The target is a PaaI family thioesterase from Nonomuraea.

Target sequence: MDPDQGTIEVAFEASDRFTNPVGVIQGGFLAAMLDDTLGPALVATLPAGQFAPTLDLHVQFLRPARPGRLVGRGRVVRRGRQVCFMSGELLGPDGEPVAVATATAHIQSIGP

Starting minibinder: SKEELSDKLMKEFKEYIDKEYGEVVLSSVAAIPLSKDPDSENYIVLLRKYFFDKEGDLRIADLSILVRNGKPAEILEFEIN

Modelled complex:
């Protein structure tokens, strides 16, 4: 993880439980990994008392992904007053990109 | 190293969830900095496990651990949803 570059890395270990019959991870779980990558990237930039639920997540599936170790890389692209824009990528066990995503989130404060 | 400690904690947390709650099917780990120094030995490790509980429902276990001077010091949060 490198806070000076604004990039968060998340390591995943994915079992074969969510693969299709040919052993490829179903796209919905790749999307979940990307969401779990972008969340920590945003949280690392938020002060205490703020949270940011995701408004949208757009995923492009580039290559088939197999179970094992995957790495998500996420960053905040732009932070506005109320909306944060994020991007990320998911690398498969061989280090090749298997999916990419963009997302927006709504910055909120915990209040009365 | 941060990577070695993170992998160790990831494995230990999986073993704990597998034993106490159910079958882990997806694990994640990230190290969150507490300062701008990338070599700082003070950081937070975030861990998440997706698992099927004994009733077959998909659940999420979240664990955050404060690492101080390169060693786990405190569990900041542990929650199952």

Every structure and binding change here comes from a computational model judging predicted interfaces, not from measurement.

The first mutant is V29D, in the binder's first strand, where Val29 makes a backbone hydrogen bond with target Ala11. With this substitution we see far looser predicted binding, so the starting sequence remains the working design. No reliable complex emerges. Aspartate is a poor strand former and may unsettle the backbone pairing.

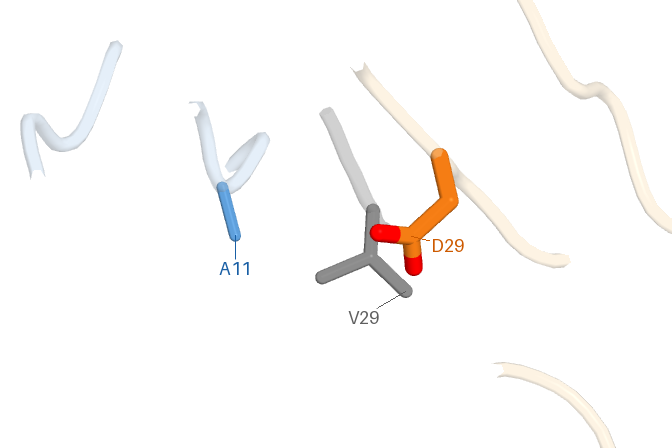
V29D beside target Ala11, with the old side chain gray, the new one orange and target residues blue. These views use one predicted model apiece and draw its polar contacts as dashes; the text counts only contacts that most of the models share.

Next come E23Y, A30K, A31L and S35Y together. Binder Glu23 forms a salt bridge with target Arg17, Ala30 rests on target Val10, Ala31 has no steady partner, and Ser35 grazes target Pro3. The modelled hold on the target becomes far looser, and all four are dropped. The binder has no dependable placement. Losing the salt bridge or crowding lysine against Val10 could be responsible, but this mutant cannot separate them.

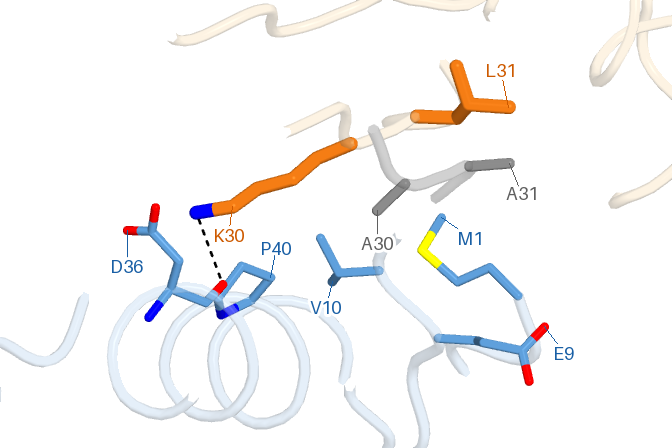
A30K and A31L with target Met1, Glu9, Val10, Asp36 and Pro40.

I44L alters a second-strand isoleucine with no steady target contact. The prediction is an improvement on the working design, and Leu44 is carried forward. It only brushes target Val43, but binder Ala30 now meets target Pro40, and binder Ile32 gains Val43. Moving the side-chain branch probably lets this hydrophobic patch settle closer.

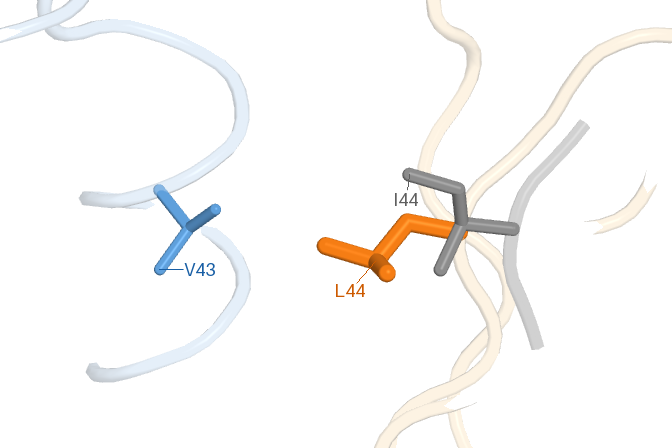
I44L beside target Val43.

M10K replaces a first-helix methionine lying against target Phe12 and Glu13. My read of the model is a loss in affinity, so Met10 stays. The lysine gives up that packing and sits near target Arg69, where the positive charges likely repel.

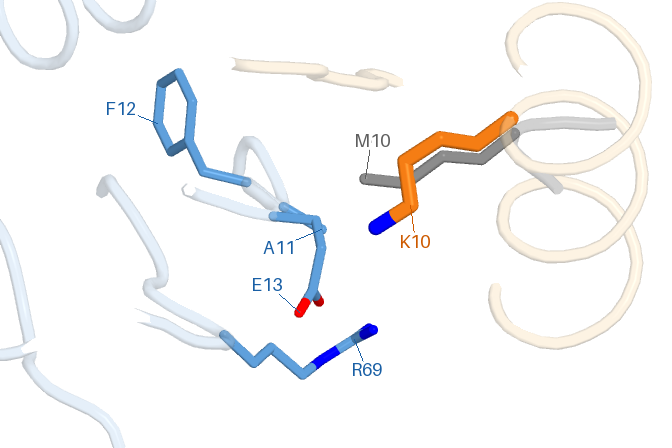
M10K with target Ala11, Phe12, Glu13 and Arg69.

S28G removes a first-strand side chain that rests on target Phe12. In the calculation, this mutant badly underperforms the working design. Glycine merely skims target Ala11 and Phe12, and its flexibility may loosen the strand as well.

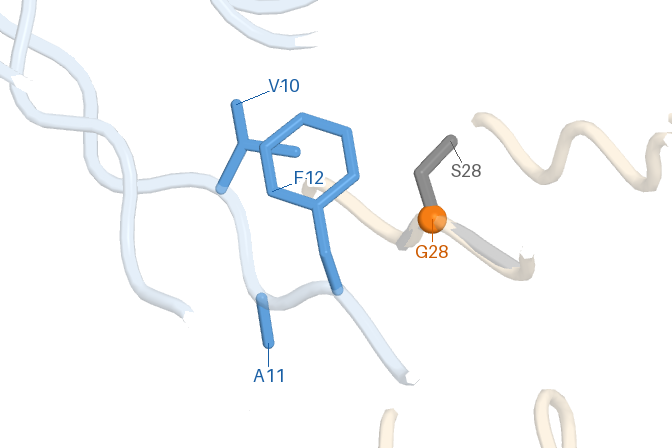
S28G with target Val10, Ala11 and Phe12.

F52K puts lysine in the second strand, where Phe52 leans on target Arg17 and Phe18. Computed binding decreases sharply. No convincing docked arrangement remains, plausibly because a positive charge has replaced a nonpolar ring beside an arginine.

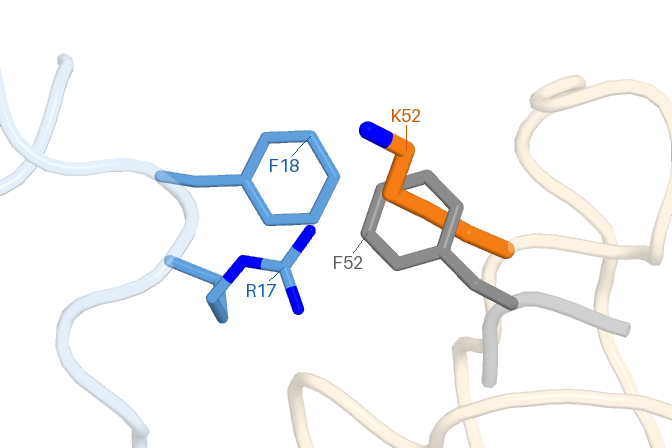
F52K with target Arg17 and Phe18.

F52N exchanges the same ring for a small, neutral amide. When we introduce it, predicted binding is far looser, and Phe52 stays. Asn52 finds no steady partner, while binder Ala30 and Ile32 lose target Pro40 and Val43, respectively. Charge alone cannot explain both substitutions, so the position seems to need nonpolar bulk.

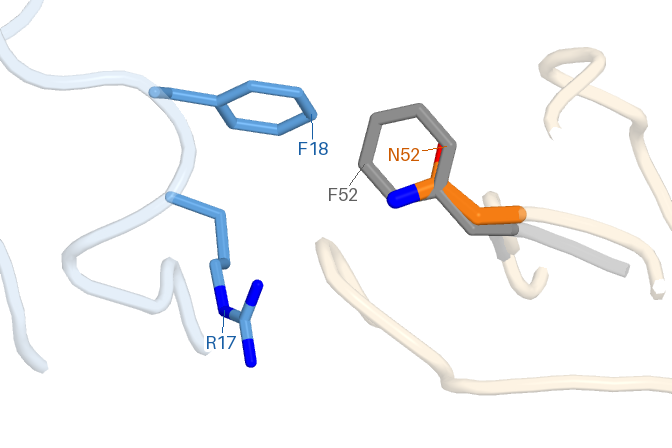
F52N with target Arg17 and Phe18.

L26Y enlarges a first-strand leucine nestled among target Phe12, Ala14 and Met33. The effect is a much weaker modelled hold, and Leu26 is retained. Tyrosine keeps Phe12 and Met33, trades Ala14 for target Phe29, and hydrogen-bonds to target Asp36, which loses its bond to binder Tyr50. The ring is probably too large here, gaining its hydrogen bond at a neighbor's expense.

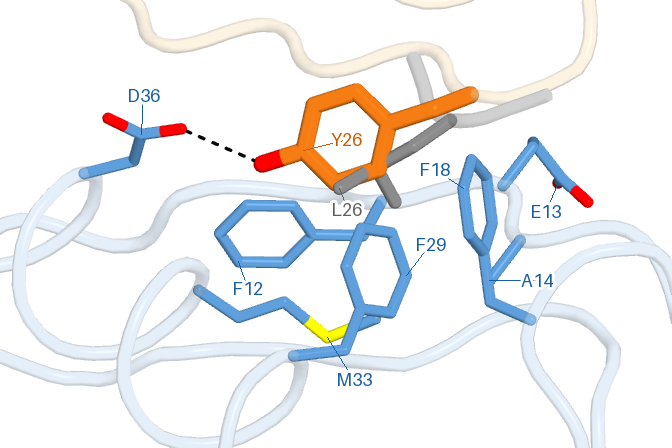
L26Y among target residues including Phe12, Ala14, Phe29, Met33 and Asp36.

K2R changes a first-helix lysine that has no regular partner on the target. Predicted binding is about level with the working design, which keeps Lys2. Arginine preserves the charge and also makes no steady contact, so the interface presumably notices little.

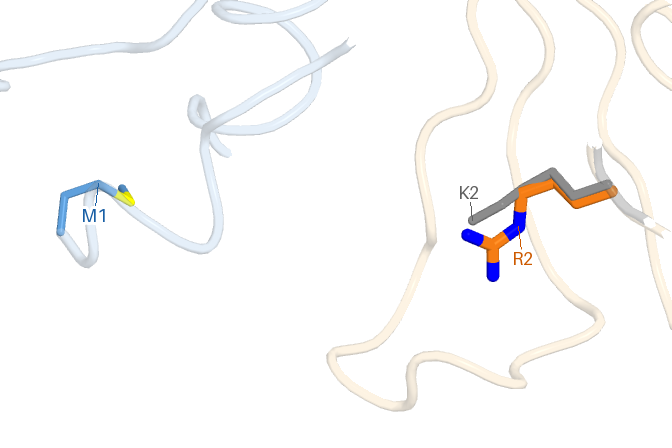
K2R with target Met1.

E23S shortens the binder glutamate that pairs with target Arg17. I read the prediction as a large loss in affinity, and Glu23 stays. The model cannot place this mutant with confidence. The salt bridge likely anchors this end of the strand, and its removal may also have hurt the earlier mutant containing E23Y.

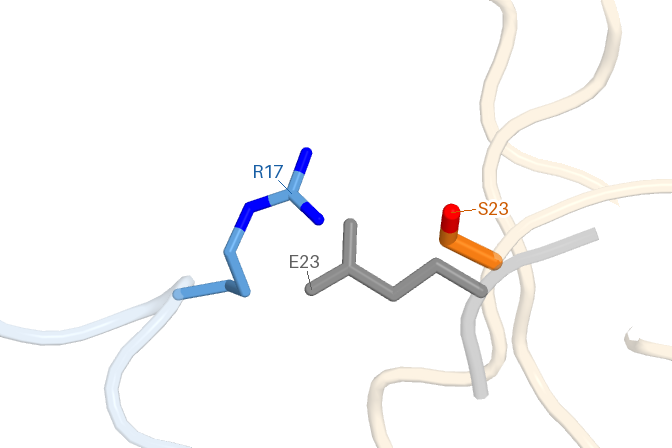
E23S beside target Arg17.

I32M alters the first-strand isoleucine covering target Pro40, Val43 and Ala44. As modelled, the mutant falls far short of the working design. Methionine keeps Ala44 but leaves the other two for target Met1, and binder Ala30 and Leu46 both lose Pro40. A long, unbranched chain apparently fits this compact patch poorly.

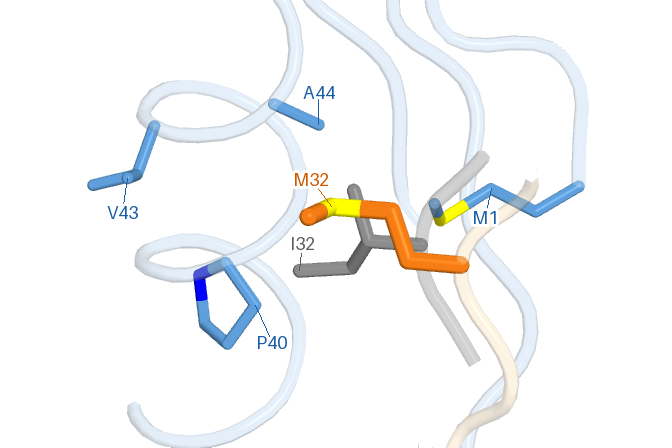
I32M with target Met1, Pro40, Val43 and Ala44.

A31D adds a charge next door, at a binder alanine without steady target contact. Computed binding shows essentially no change, and the substitution is not kept. Asp31 only grazes target Ile8, so its carboxylate can probably remain in solvent.

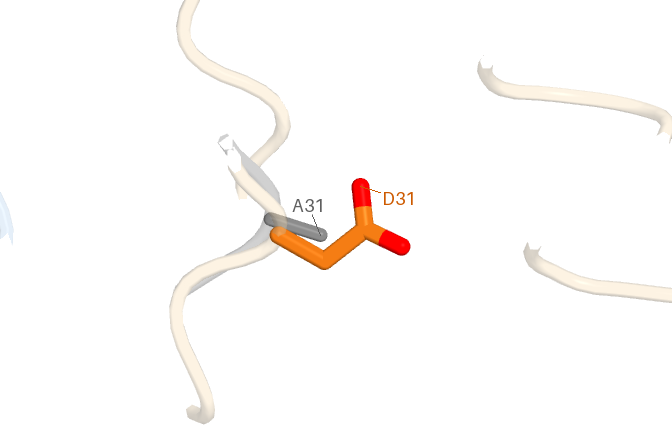
A31D, with no target residue close enough to be drawn.

P33V replaces a first-strand proline that sits against target Met1. If we make this change, we see far looser predicted binding, so Pro33 stays. Valine has no lasting contact, and binder Leu46 loses target Pro40. Proline's rigid backbone may help position the neighboring hydrophobic cluster.

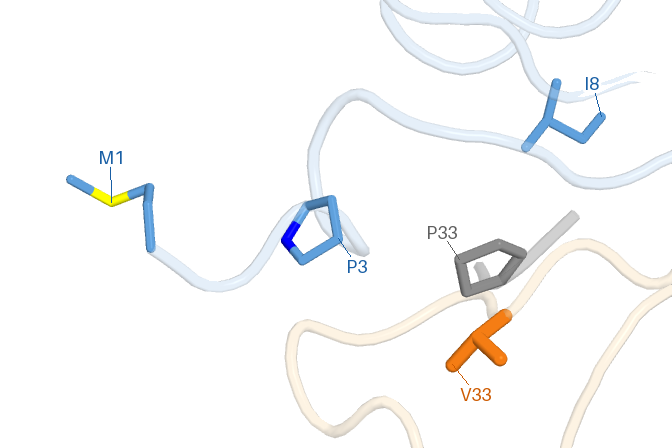
P33V with target Met1, Pro3 and Ile8.

I32Q returns to the binder isoleucine over target Pro40, Val43 and Ala44. The expected hold is far weaker than the working design's, and no trustworthy complex is found. Glutamine is long and unbranched like methionine, and probably adds the cost of burying an amide against nonpolar side chains.

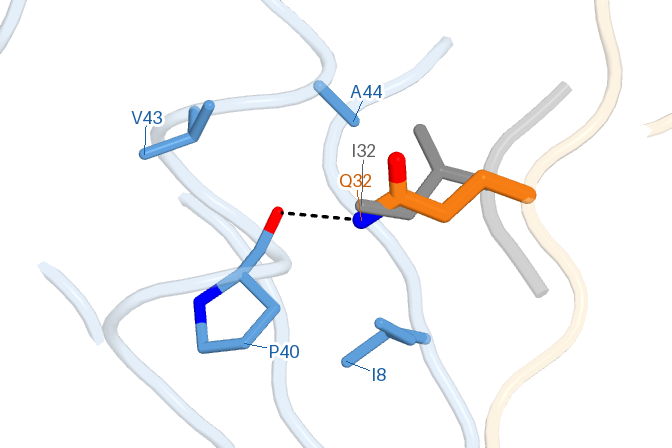
I32Q with target Ile8, Pro40, Val43 and Ala44.

The next mutant combines I32V, F52L, R68E and A73V. Binder Ile32 covers that same patch and Phe52 meets target Arg17 and Phe18, while Arg68 and Ala73, in the binder's third and fourth strands, have no steady target contact. Predicted binding improves on the working design, and all four are carried forward. Val32 keeps target Pro40, Val43 and Ala44, Leu52 keeps Arg17 but not Phe18, and Glu68 and Val73 stay off the interface. Valine and leucine seem to preserve the nonpolar fit these sites need, but no single substitution can be credited with the gain.

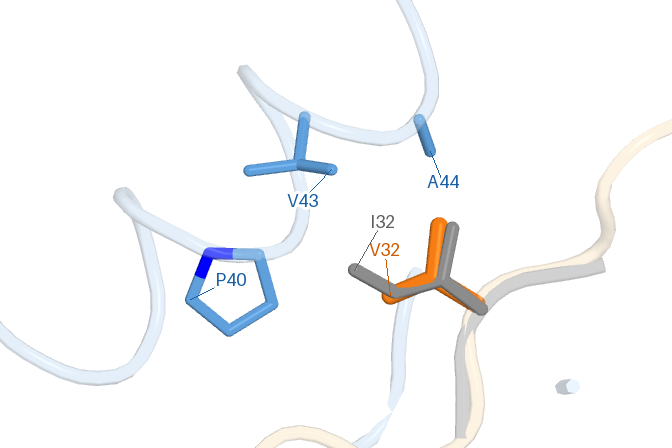
I32V with target Pro40, Val43 and Ala44.

R48Q neutralizes a second-strand arginine that forms a salt bridge with target Asp36. My read is a loss in predicted affinity, so Arg48 stays. Glutamine scarcely reaches Asp36, suggesting that arginine's charge, length or both matter.

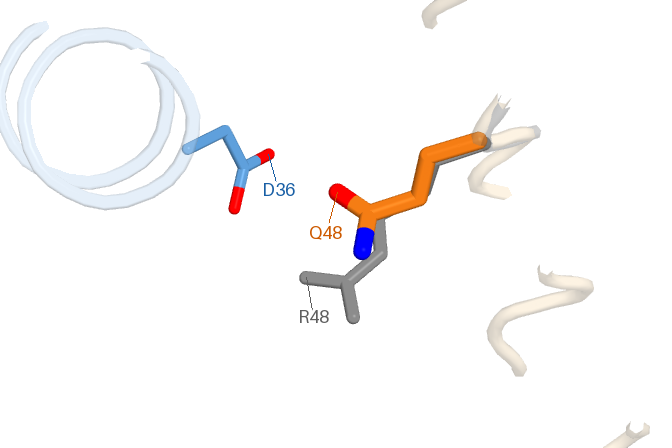
R48Q beside target Asp36.

K49Q neutralizes the adjacent binder lysine, which has no steady target contact. In the model this mutant outperforms the working design, and Gln49 is kept. It makes no steady contact either, and binder Met10 comes away from target Phe12 and Glu13. The contacts do not explain the gain.

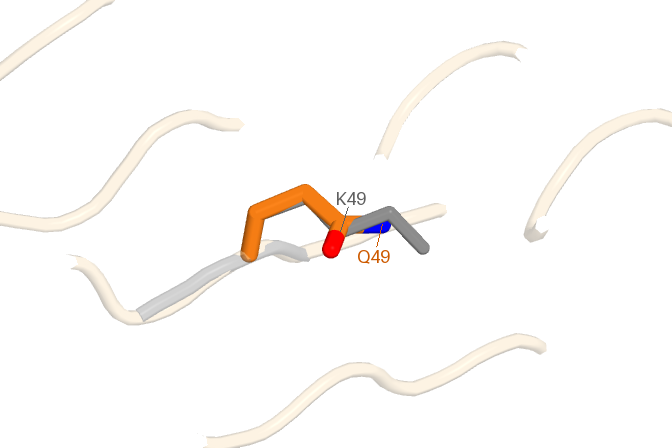
K49Q, with no target residue near enough to be drawn.

The best design therefore carries I32V, I44L, K49Q, F52L, R68E and A73V. It has a confidently modelled interface and is predicted to bind far better than the start.

Final minibinder: SKEELSDKLMKEFKEYIDKEYGEVVLSSVAAVPLSKDPDSENYLVLLRQYFLDKEGDLRIADLSILVENGKPVEILEFEIN

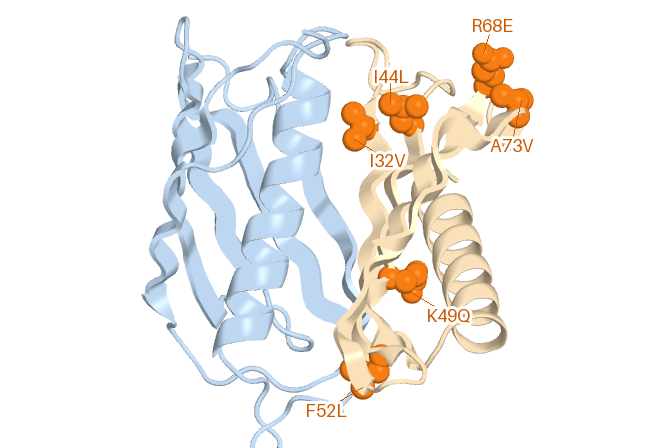
The whole final complex, with the target pale blue, the binder pale orange and side chains that differ from the start as orange spheres.

The predictions favor a binder strand that pairs with the target's backbone, joining binder Val25, Ser27 and Val29 to target Ser15, Glu13 and Ala11. Along that strand they prefer serine to glycine at 28, valine to aspartate at 29 and proline to valine at 33, while position 31 tolerates a negative charge.

Around this pairing they favor closely sized nonpolar side chains. Binder Leu26 fits target Phe12, Ala14 and Met33, binder Ala30, Val32 and Leu46 cover the target's Pro40, Val43 and Ala44 patch with binder Leu44 nearby, and leucine or phenylalanine at 52 lies against target Arg17 and Phe18. They disfavor tyrosine at 26, long unbranched chains at 32 and polar residues at 52.

The predictions also favor matched polar partners: binder Glu23 for target Arg17, binder Arg48 and Tyr50 for target Asp36, and binder Glu3 and Asp7 for target Arg69, although those two helix acids are never varied. They argue against removing the charge at binder position 23 or 48, and against placing lysine beside either of those target arginines.